# Designing a minibinder for an Acetivibrio thermocellus glycosyltransferase

The target is a glycosyltransferase from Acetivibrio thermocellus, possibly a single domain of it.

Target sequence: MGDIENTFKSFAKCKRDIQIIAVAGKNTALKKRLDSLAASFPMPVKIFGYTDSIPMLMDASDFIVTKPGAMTISEALVKRLPALIISPIPGQEERNEQFLVNSGAAVRIYKNTKIDSVLCQVYDNKLRYKQMKEIAGNLANPDSGRNILSLIEKLVNDNEKGLFKYSFNAF

Starting minibinder: MRKEEIKALLSTVAFIAYFGQSDDPEYNKRLRSYLKEFISAYKDPSLDDDEKFSRLSGILKDIYDLMREAEKKENVQDIFIKIR

Folding the sequences together gives this model.
Amino acid sequence: MGDIENTFKSFAKCKRDIQIIAVAGKNTALKKRLDSLAASFPMPVKIFGYTDSIPMLMDASDFIVTKPGAMTISEALVKRLPALIISPIPGQEERNEQFLVNSGAAVRIYKNTKIDSVLCQVYDNKLRYKQMKEIAGNLANPDSGRNILSLIEKLVNDNEKGLFKYSFNAF
Amino acid sequence: MRKEEIKALLSTVAFIAYFGQSDDPEYNKRLRSYLKEFISAYKDPSLDDDEKFSRLSGILKDIYDLMREAEKKENVQDIFIKIR
């Protein structure tokens, strides 16, 4: 059982008025388990298997709960969609999570996190929520082209595997 | 005109270069190859802003295609929350 399923289970106890959409991808066994769990949930829940409508789901949402993969996070930042980070794969995803959380665009959550408490902290505080969205937009469009090009050149030309050696904000 | 659009392309590619590598060496090799192509086109003094934007946009599309190919293999799973 993956951490996405355990996180999904934790939403059954949510007392807030929310709607949930879960995407299981191509994992048909996971979709069946999520469908079964959702039957007893107290709020509206929709479960997708594979879908190519992720950008539309992002536009319709106030948060995404995701592993901090580069493609998903890049799309969420462009959409100014705050992220609740789960289960980074060791290595690059851990570095992505650390950067996003420290920047203020994301919050790390765990399988035993009470989602009501998280939403109280980062959504009911409307200034905090607005700042998370603004930080996401800024990360998607950083300041200086010269600094950005230098970062790309260093990453391309470095012989070491130090994927986090260059600070995104060091420019 | 095109200078602001080129800046936006640089920003997007820098984000991908920083966050978009993986533990798969073959994927990383392909990504770095596209990034080298991007740098070369950006620095090419023979391209005007329209030509540069066209070339850089094409390379970014190739990078997105690579990333989508890799993510389909990873069986991506997400949860979306709407607060009423």

All structures and outcomes here come from computation, so a design's standing reflects its predicted interface and not a measured affinity.

## Trial 1: phenylalanine 15 to leucine

This swap in the binder's first helix is predicted to strengthen binding. Phe15 lies against the target's Ile73, Ser74 and Leu77, whereas leucine keeps Ser74 and reaches Ala140. Meanwhile the binder's Phe19 picks up target Ala70, Ile73 and Leu77, which suggests that the smaller side chain lets a neighboring ring settle onto this hydrophobic surface. The Leu15 design becomes the running best.

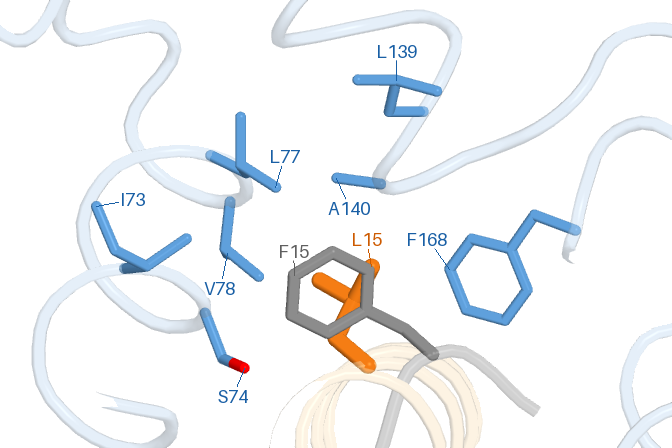
Phenylalanine 15 to leucine near target Ile73, Ser74, Leu77 and Ala140, with the old side chain gray, the new one orange and target residues blue. Dashes in these pictures mark polar contacts in a single prediction; only those that persist from model to model count as bonds in the text.

## Trial 2: glutamine 21 to isoleucine, lysine 29 to threonine, asparagine 75 to methionine

Together these swaps leave predicted binding essentially unchanged. In the loop after the first helix, position 21 trades a backbone hydrogen bond to target Arg95 and contact with Phe164 for packing against Leu155 and Leu163. Binder Met75 settles against target Asn27, while position 29 has no lasting contact either way. The salt bridge from binder Asp23 to Arg95 disappears, so polar losses may cancel the added packing. The running best stands.

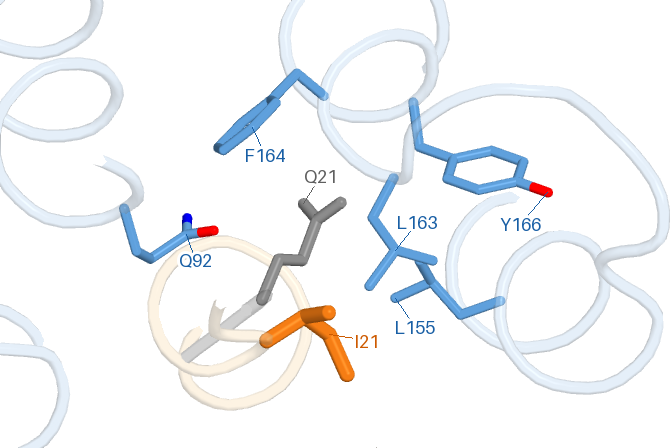
Glutamine 21 to isoleucine, with target Leu155, Leu163 and Phe164.

## Trial 3: glutamine 77 to leucine, arginine 84 to asparagine

The modelled interface improves with these swaps, which flank the binder's terminal strand. Gln77 touches the target's Ile4, Ala24 and Leu30; leucine meets Met1, Ile4 and Leu34, nonpolar surroundings that should suit it better than an amide. At the far end, Asn84 gives up arginine's salt bridge to target Asp17 but hydrogen-bonds to Asp17 and Gln19, preserving the backbone pairing. Either swap could be responsible, and both are carried forward.

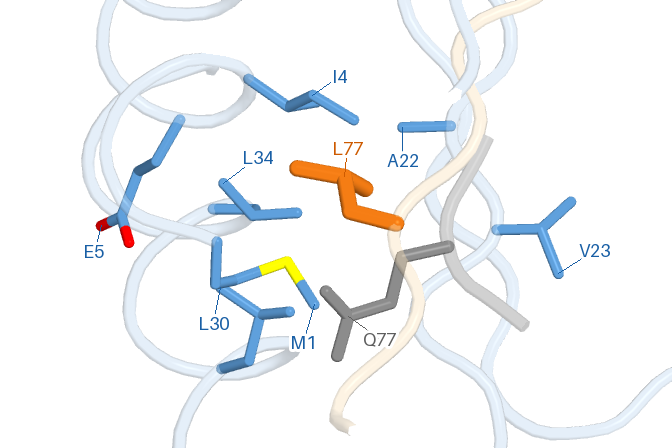
Glutamine 77 to leucine, with target Met1, Ile4, Leu30 and Leu34.

## Trial 4: threonine 12 to leucine, phenylalanine 80 to isoleucine, isoleucine 81 to valine

This combination is predicted to boost binding. On the first helix, Thr12 only grazes target Val78, while leucine extends across Ser74, Glu75 and Val78. On the strand, Ile80 covers less than phenylalanine, retaining just target Leu57 and Ile64, and Val81 keeps its predecessor's contacts with Phe11, Ile18 and Phe63. Both hold their backbone hydrogen bonds. The gain could come from the new helix packing or from the strand preference of beta-branched residues such as Ile80. All three enter the running best.

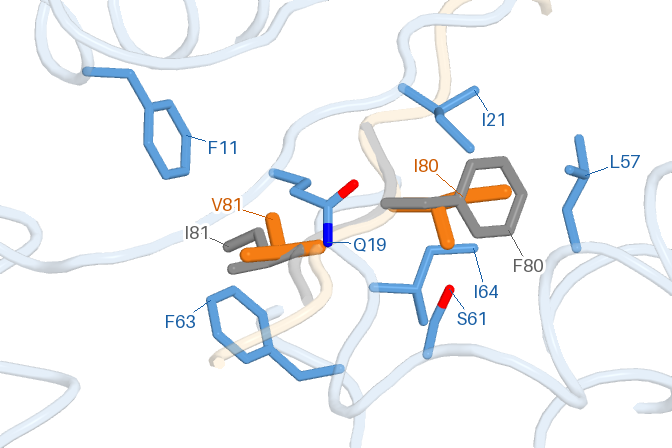
Phenylalanine 80 to isoleucine and isoleucine 81 to valine, with target Phe11, Leu57, Phe63 and Ile64.

## Trial 5: glutamine 21 to aspartate, glutamate 71 to tryptophan

These loop swaps are computed to be unfavorable. Asp21 retains backbone hydrogen bonds to target Gln92 and Arg95 and touches Gly162, but loses glutamine's contacts with Phe164 and the Lys165 backbone. Trp71 finds target Gln92, where glutamate merely brushes Met71. The binder's second helix also loses its polar links to target Asn159 and Glu160, and the new ring apparently cannot compensate. Neither swap is kept.

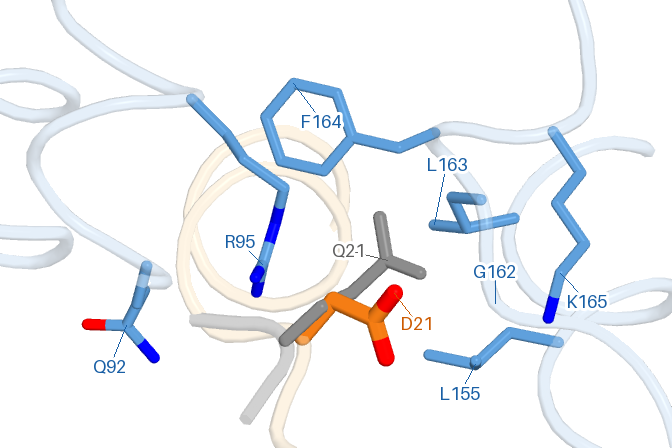
Glutamine 21 to aspartate, with target Gln92, Arg95, Gly162 and Phe164.

## Trial 6: leucine 60 to tyrosine

Tyrosine at this position in the third helix is predicted to weaken binding. Neither side chain makes lasting contact with the target, so the effect is probably indirect. Binder Leu12 and Tyr64 let go of target Glu75, and binder Met67 leaves Ala70, as though the larger ring disturbs how the helices sit together. Leu60 stays.

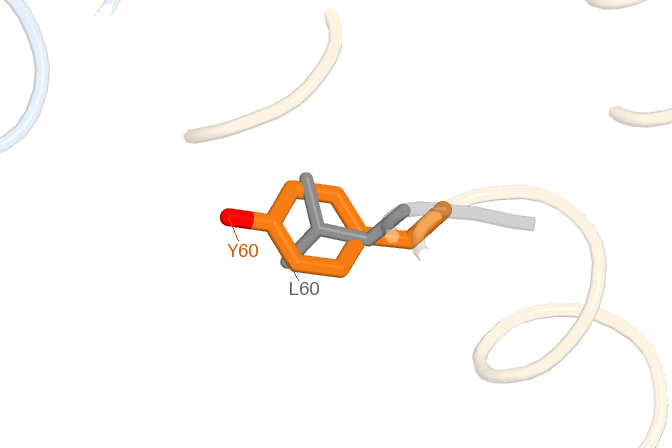
Leucine 60 to tyrosine, with no target residue near enough to be shown.

## Trial 7: leucine 12 to serine, leucine 77 to glutamate

The modelled interface deteriorates when both leucines turn polar. Ser12 no longer reaches the target's Ser74, Glu75 or Val78, and the binder's Leu15 and Ile16 lose backbone hydrogen bonds to Ser74. Glu77 gains a hydrogen bond to target Asn27, but abandons Met1 and Leu34 and puts a charge beside Ile4 and Leu30. Both changes plausibly cost hydrophobic burial, though their shares cannot be separated. The leucines remain.

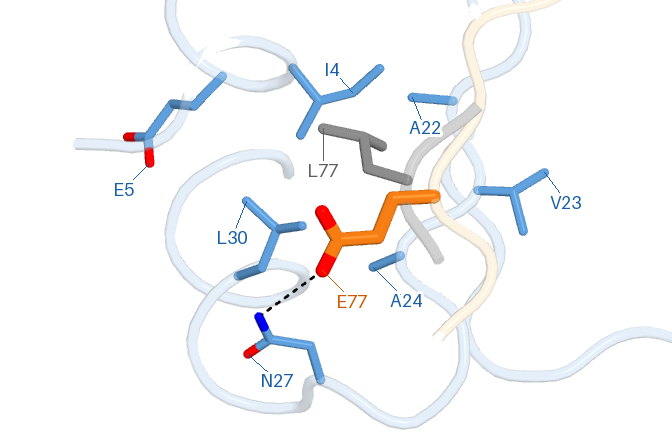
Leucine 77 to glutamate, with target Ile4, Ala24, Asn27 and Leu30.

## Trial 8: leucine 77 to phenylalanine, isoleucine 83 to asparagine

This pair is predicted to diminish binding. Phe77 keeps leucine's partners and adds target Glu5 and Phe8. Near the strand's end, however, Asn83 loses isoleucine's packing against target Asp62, Phe63 and Leu119, leaving an amide beside Ile18 and Tyr123. That poor chemical match looks the likelier cause, although the ring at 77 is not tested alone. Both swaps are dropped.

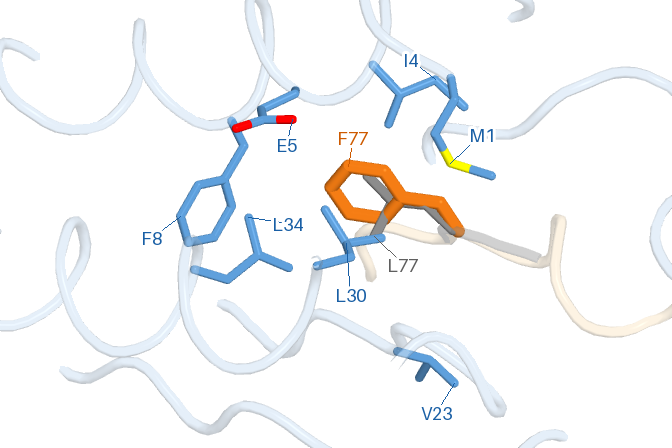
Leucine 77 to phenylalanine, with target Met1, Ile4, Phe8, Leu30 and Leu34.

## Trial 9: leucine 15 to asparagine, lysine 29 to histidine, valine 81 to alanine

These swaps are computed to be strongly unfavorable. In the running best, Leu15 now touches target Leu77 and Phe171 as well as Ser74 and Ala140. Asparagine loses Leu77 and Phe171 while gaining a hydrogen bond to the Ala140 backbone. Ala81 stays paired in the strand but falls short of target Phe11, and position 29 remains off the interface. Thinning the hydrophobic contact on both helix and strand probably explains the drop. None is retained.

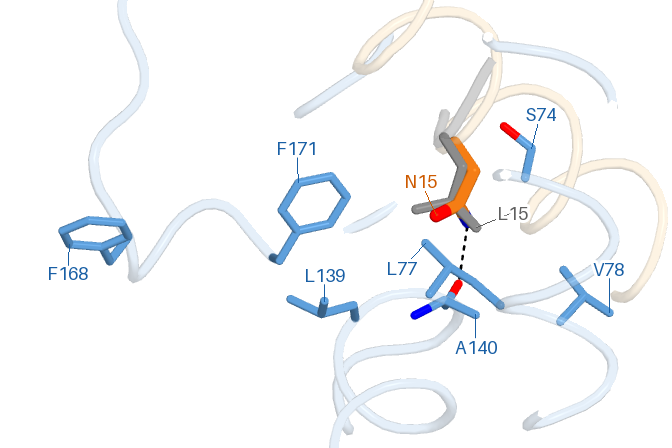
Leucine 15 to asparagine, with target Ser74, Leu77, Ala140 and Phe171.

## Trial 10: serine 22 to methionine, glutamate 74 to phenylalanine

The pair is computed to be about neutral. Both original loop residues only skim the target. Met22 likewise just grazes target Gln92, while Phe74 finds Ile89. The backbone hydrogen bond to Gln92 passes from binder Gly20 to Phe19. Extra hydrophobic bulk seems to buy little at these edges, and the running best is unchanged.

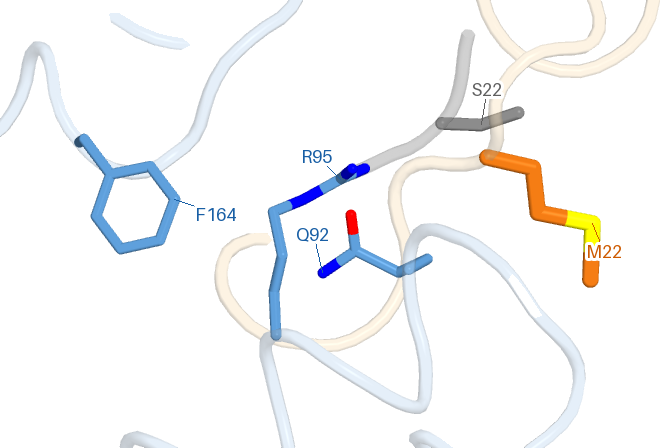
Serine 22 to methionine, with target Gln92, Arg95 and Phe164.

## Trial 11: glycine 20 to serine, aspartate 78 to alanine

Binding is predicted to weaken with these swaps. Gly20, at the end of the first helix, makes a backbone hydrogen bond to target Gln92 that serine does not keep, though binder Phe19 gains one. Ala78 preserves the strand pairing with target Val23 but loses aspartate's hydrogen bond to Thr66. The helix end may prefer glycine's compactness, or position 78 may need more than a methyl group. Neither swap survives.

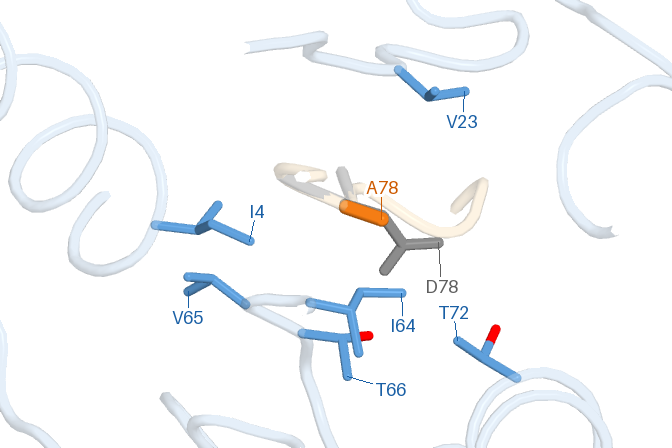
Aspartate 78 to alanine, with target Val23, Ile64 and Thr66.

## Trial 12: leucine 15 to isoleucine, tyrosine 64 to arginine

Here the modelled interface deteriorates sharply. Ile15 loses target Leu77 and the backbone hydrogen bond to Ser74, perhaps because a beta-branched side chain fits this helical site less well. In the third helix, Arg64 still touches target Met71 and forms a salt bridge with Glu75, replacing tyrosine's packing and hydrogen bond there. Such modest contact changes do not fully explain so large a loss, and either swap could be at fault. Both are discarded.

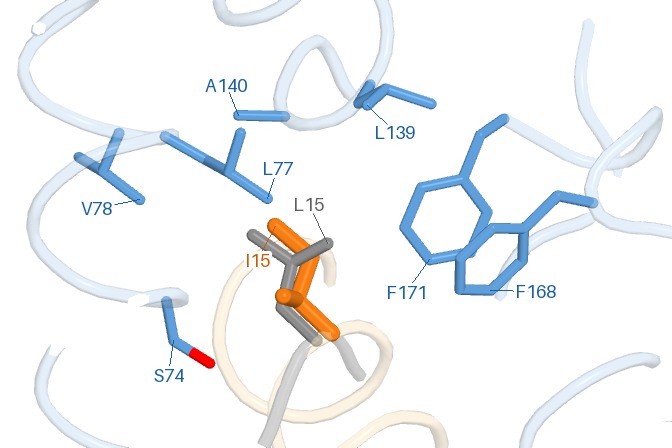
Leucine 15 to isoleucine, with target Ser74, Leu77, Ala140 and Phe171.

## Trial 13: tyrosine 18 to phenylalanine, aspartate 78 to lysine

Together these swaps are computed to be favorable. Phe18, on the first helix, keeps the ring against target Phe99 and Leu155, while giving up Phe168 and a hydrogen bond to the Ser167 backbone. Lys78 stays paired with target Val23 and exchanges contacts with Ile64 and Thr66 for packing against Thr72. Nearby, binder Lys73 gains a backbone hydrogen bond to target Asn27. Shedding a partly buried hydroxyl or carboxylate might help, but the contacts single out neither. Both join the running best.

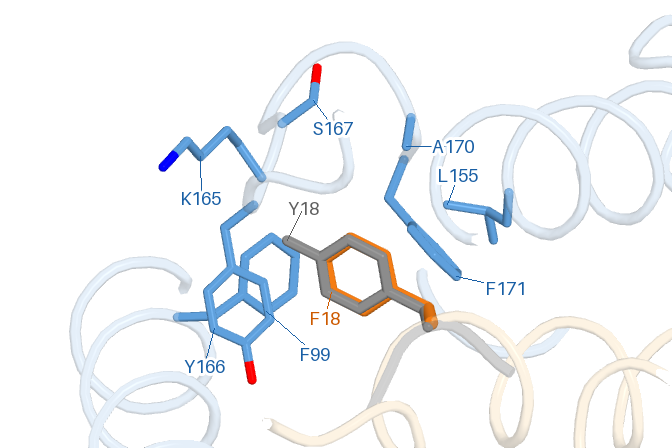
Tyrosine 18 to phenylalanine, with target Phe99, Leu155 and Ser167.

## Trial 14: methionine 67 to tryptophan

This single swap in the third helix is predicted to diminish binding greatly. Met67 rests on target Met71, and tryptophan adds Ala70. Yet binder Tyr64 loses its hydrogen bond to target Glu75, and Arg68 comes away from Met71. The rigid indole probably crowds a spot that flexible methionine fits, displacing its neighbors. Met67 is kept.

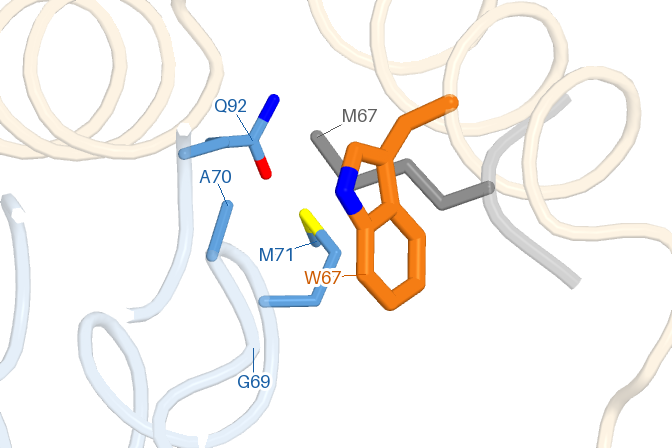
Methionine 67 to tryptophan, with target Ala70 and Met71.

## Trial 15: lysine 78 to glutamate

Reversing this charge on the strand is predicted to weaken binding. Glu78 keeps lysine's contacts and adds hydrogen bonds to target Thr66 and Thr72, but the preceding binder loop loses its hold on target Asn27 and Lys67. Those new bonds may not repay the cost of taking a carboxylate out of water. This would fit the earlier gain when aspartate is replaced, though it does not prove that gain's source. Lys78 stays.

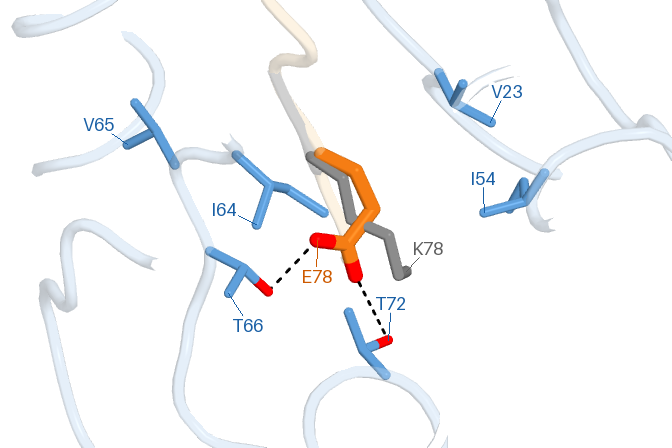
Lysine 78 to glutamate, with target Val23, Thr66 and Thr72.

## Trial 16: lysine 43 to asparagine, arginine 68 to alanine

Shortening these basic side chains is computed to be unfavorable. On the second helix, Lys43 lies along target Leu149 and forms a salt bridge with Glu153, both of which asparagine hardly reaches. On the third, Ala68 loses arginine's packing against target Tyr50 and Met71. Length probably matters at one or both sites, and neither swap is adopted.

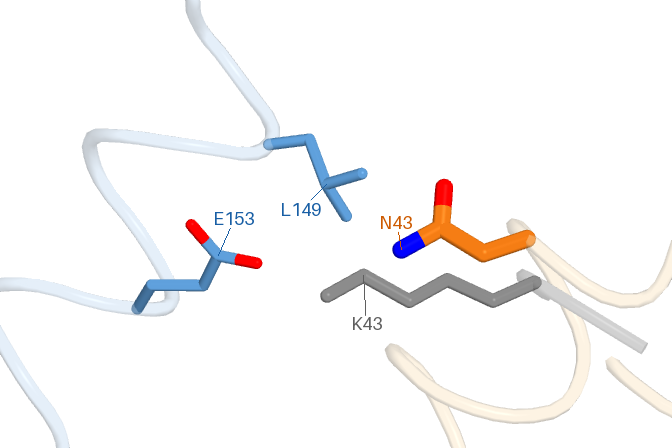
Lysine 43 to asparagine, with target Leu149 and Glu153.

## The final design

The overall best is the design from trial 13, which carries Leu12, Leu15, Phe18, Leu77, Lys78, Ile80, Val81 and Asn84. It is predicted to bind far better than the start, with a confidently modelled interface.

Final sequence: MRKEEIKALLSLVALIAFFGQSDDPEYNKRLRSYLKEFISAYKDPSLDDDEKFSRLSGILKDIYDLMREAEKKENVLKIIVKIN

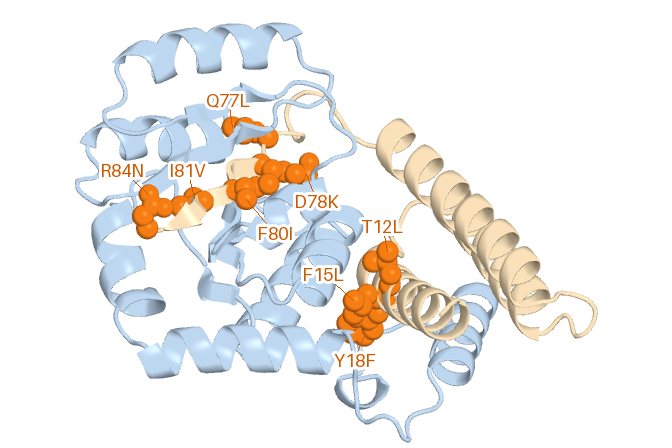
The final complex, with the target pale blue, the binder pale orange and side chains that differ from the start shown as orange spheres.

## What this target wants from a binder

The predictions favor a strand at binder positions 78 to 84 that pairs with target Asp17 to Val23 on one side and Asp62 to Val65 on the other. Beta-branched hydrophobic residues suit 79, 80, 81 and 83, with leucine at 77 before them and asparagine at 84. At 78, lysine is preferred to glutamate.

On the first helix, the predictions favor leucines at 12 and 15 against the target's Ser74 to Val78 stretch, phenylalanines at 18 and 19 against Phe99, and glycine at 20. The other helices contribute long side chains: Lys43 for target Glu153, and Tyr64, Met67 and Arg68 around target Met71. Most of these preferences come from grouped swaps or unchanged contacts, so the firmest are the isolated ones: Leu15, Leu60, Met67 and Lys78.

The predictions argue against large rings at 15, 60 and 67 and, less certainly, against small or polar residues at the hydrophobic anchors. Adding hydrophobic bulk to the peripheral loops brings no predicted gain, and a new hydrogen bond or salt bridge does not appear to make up for lost packing.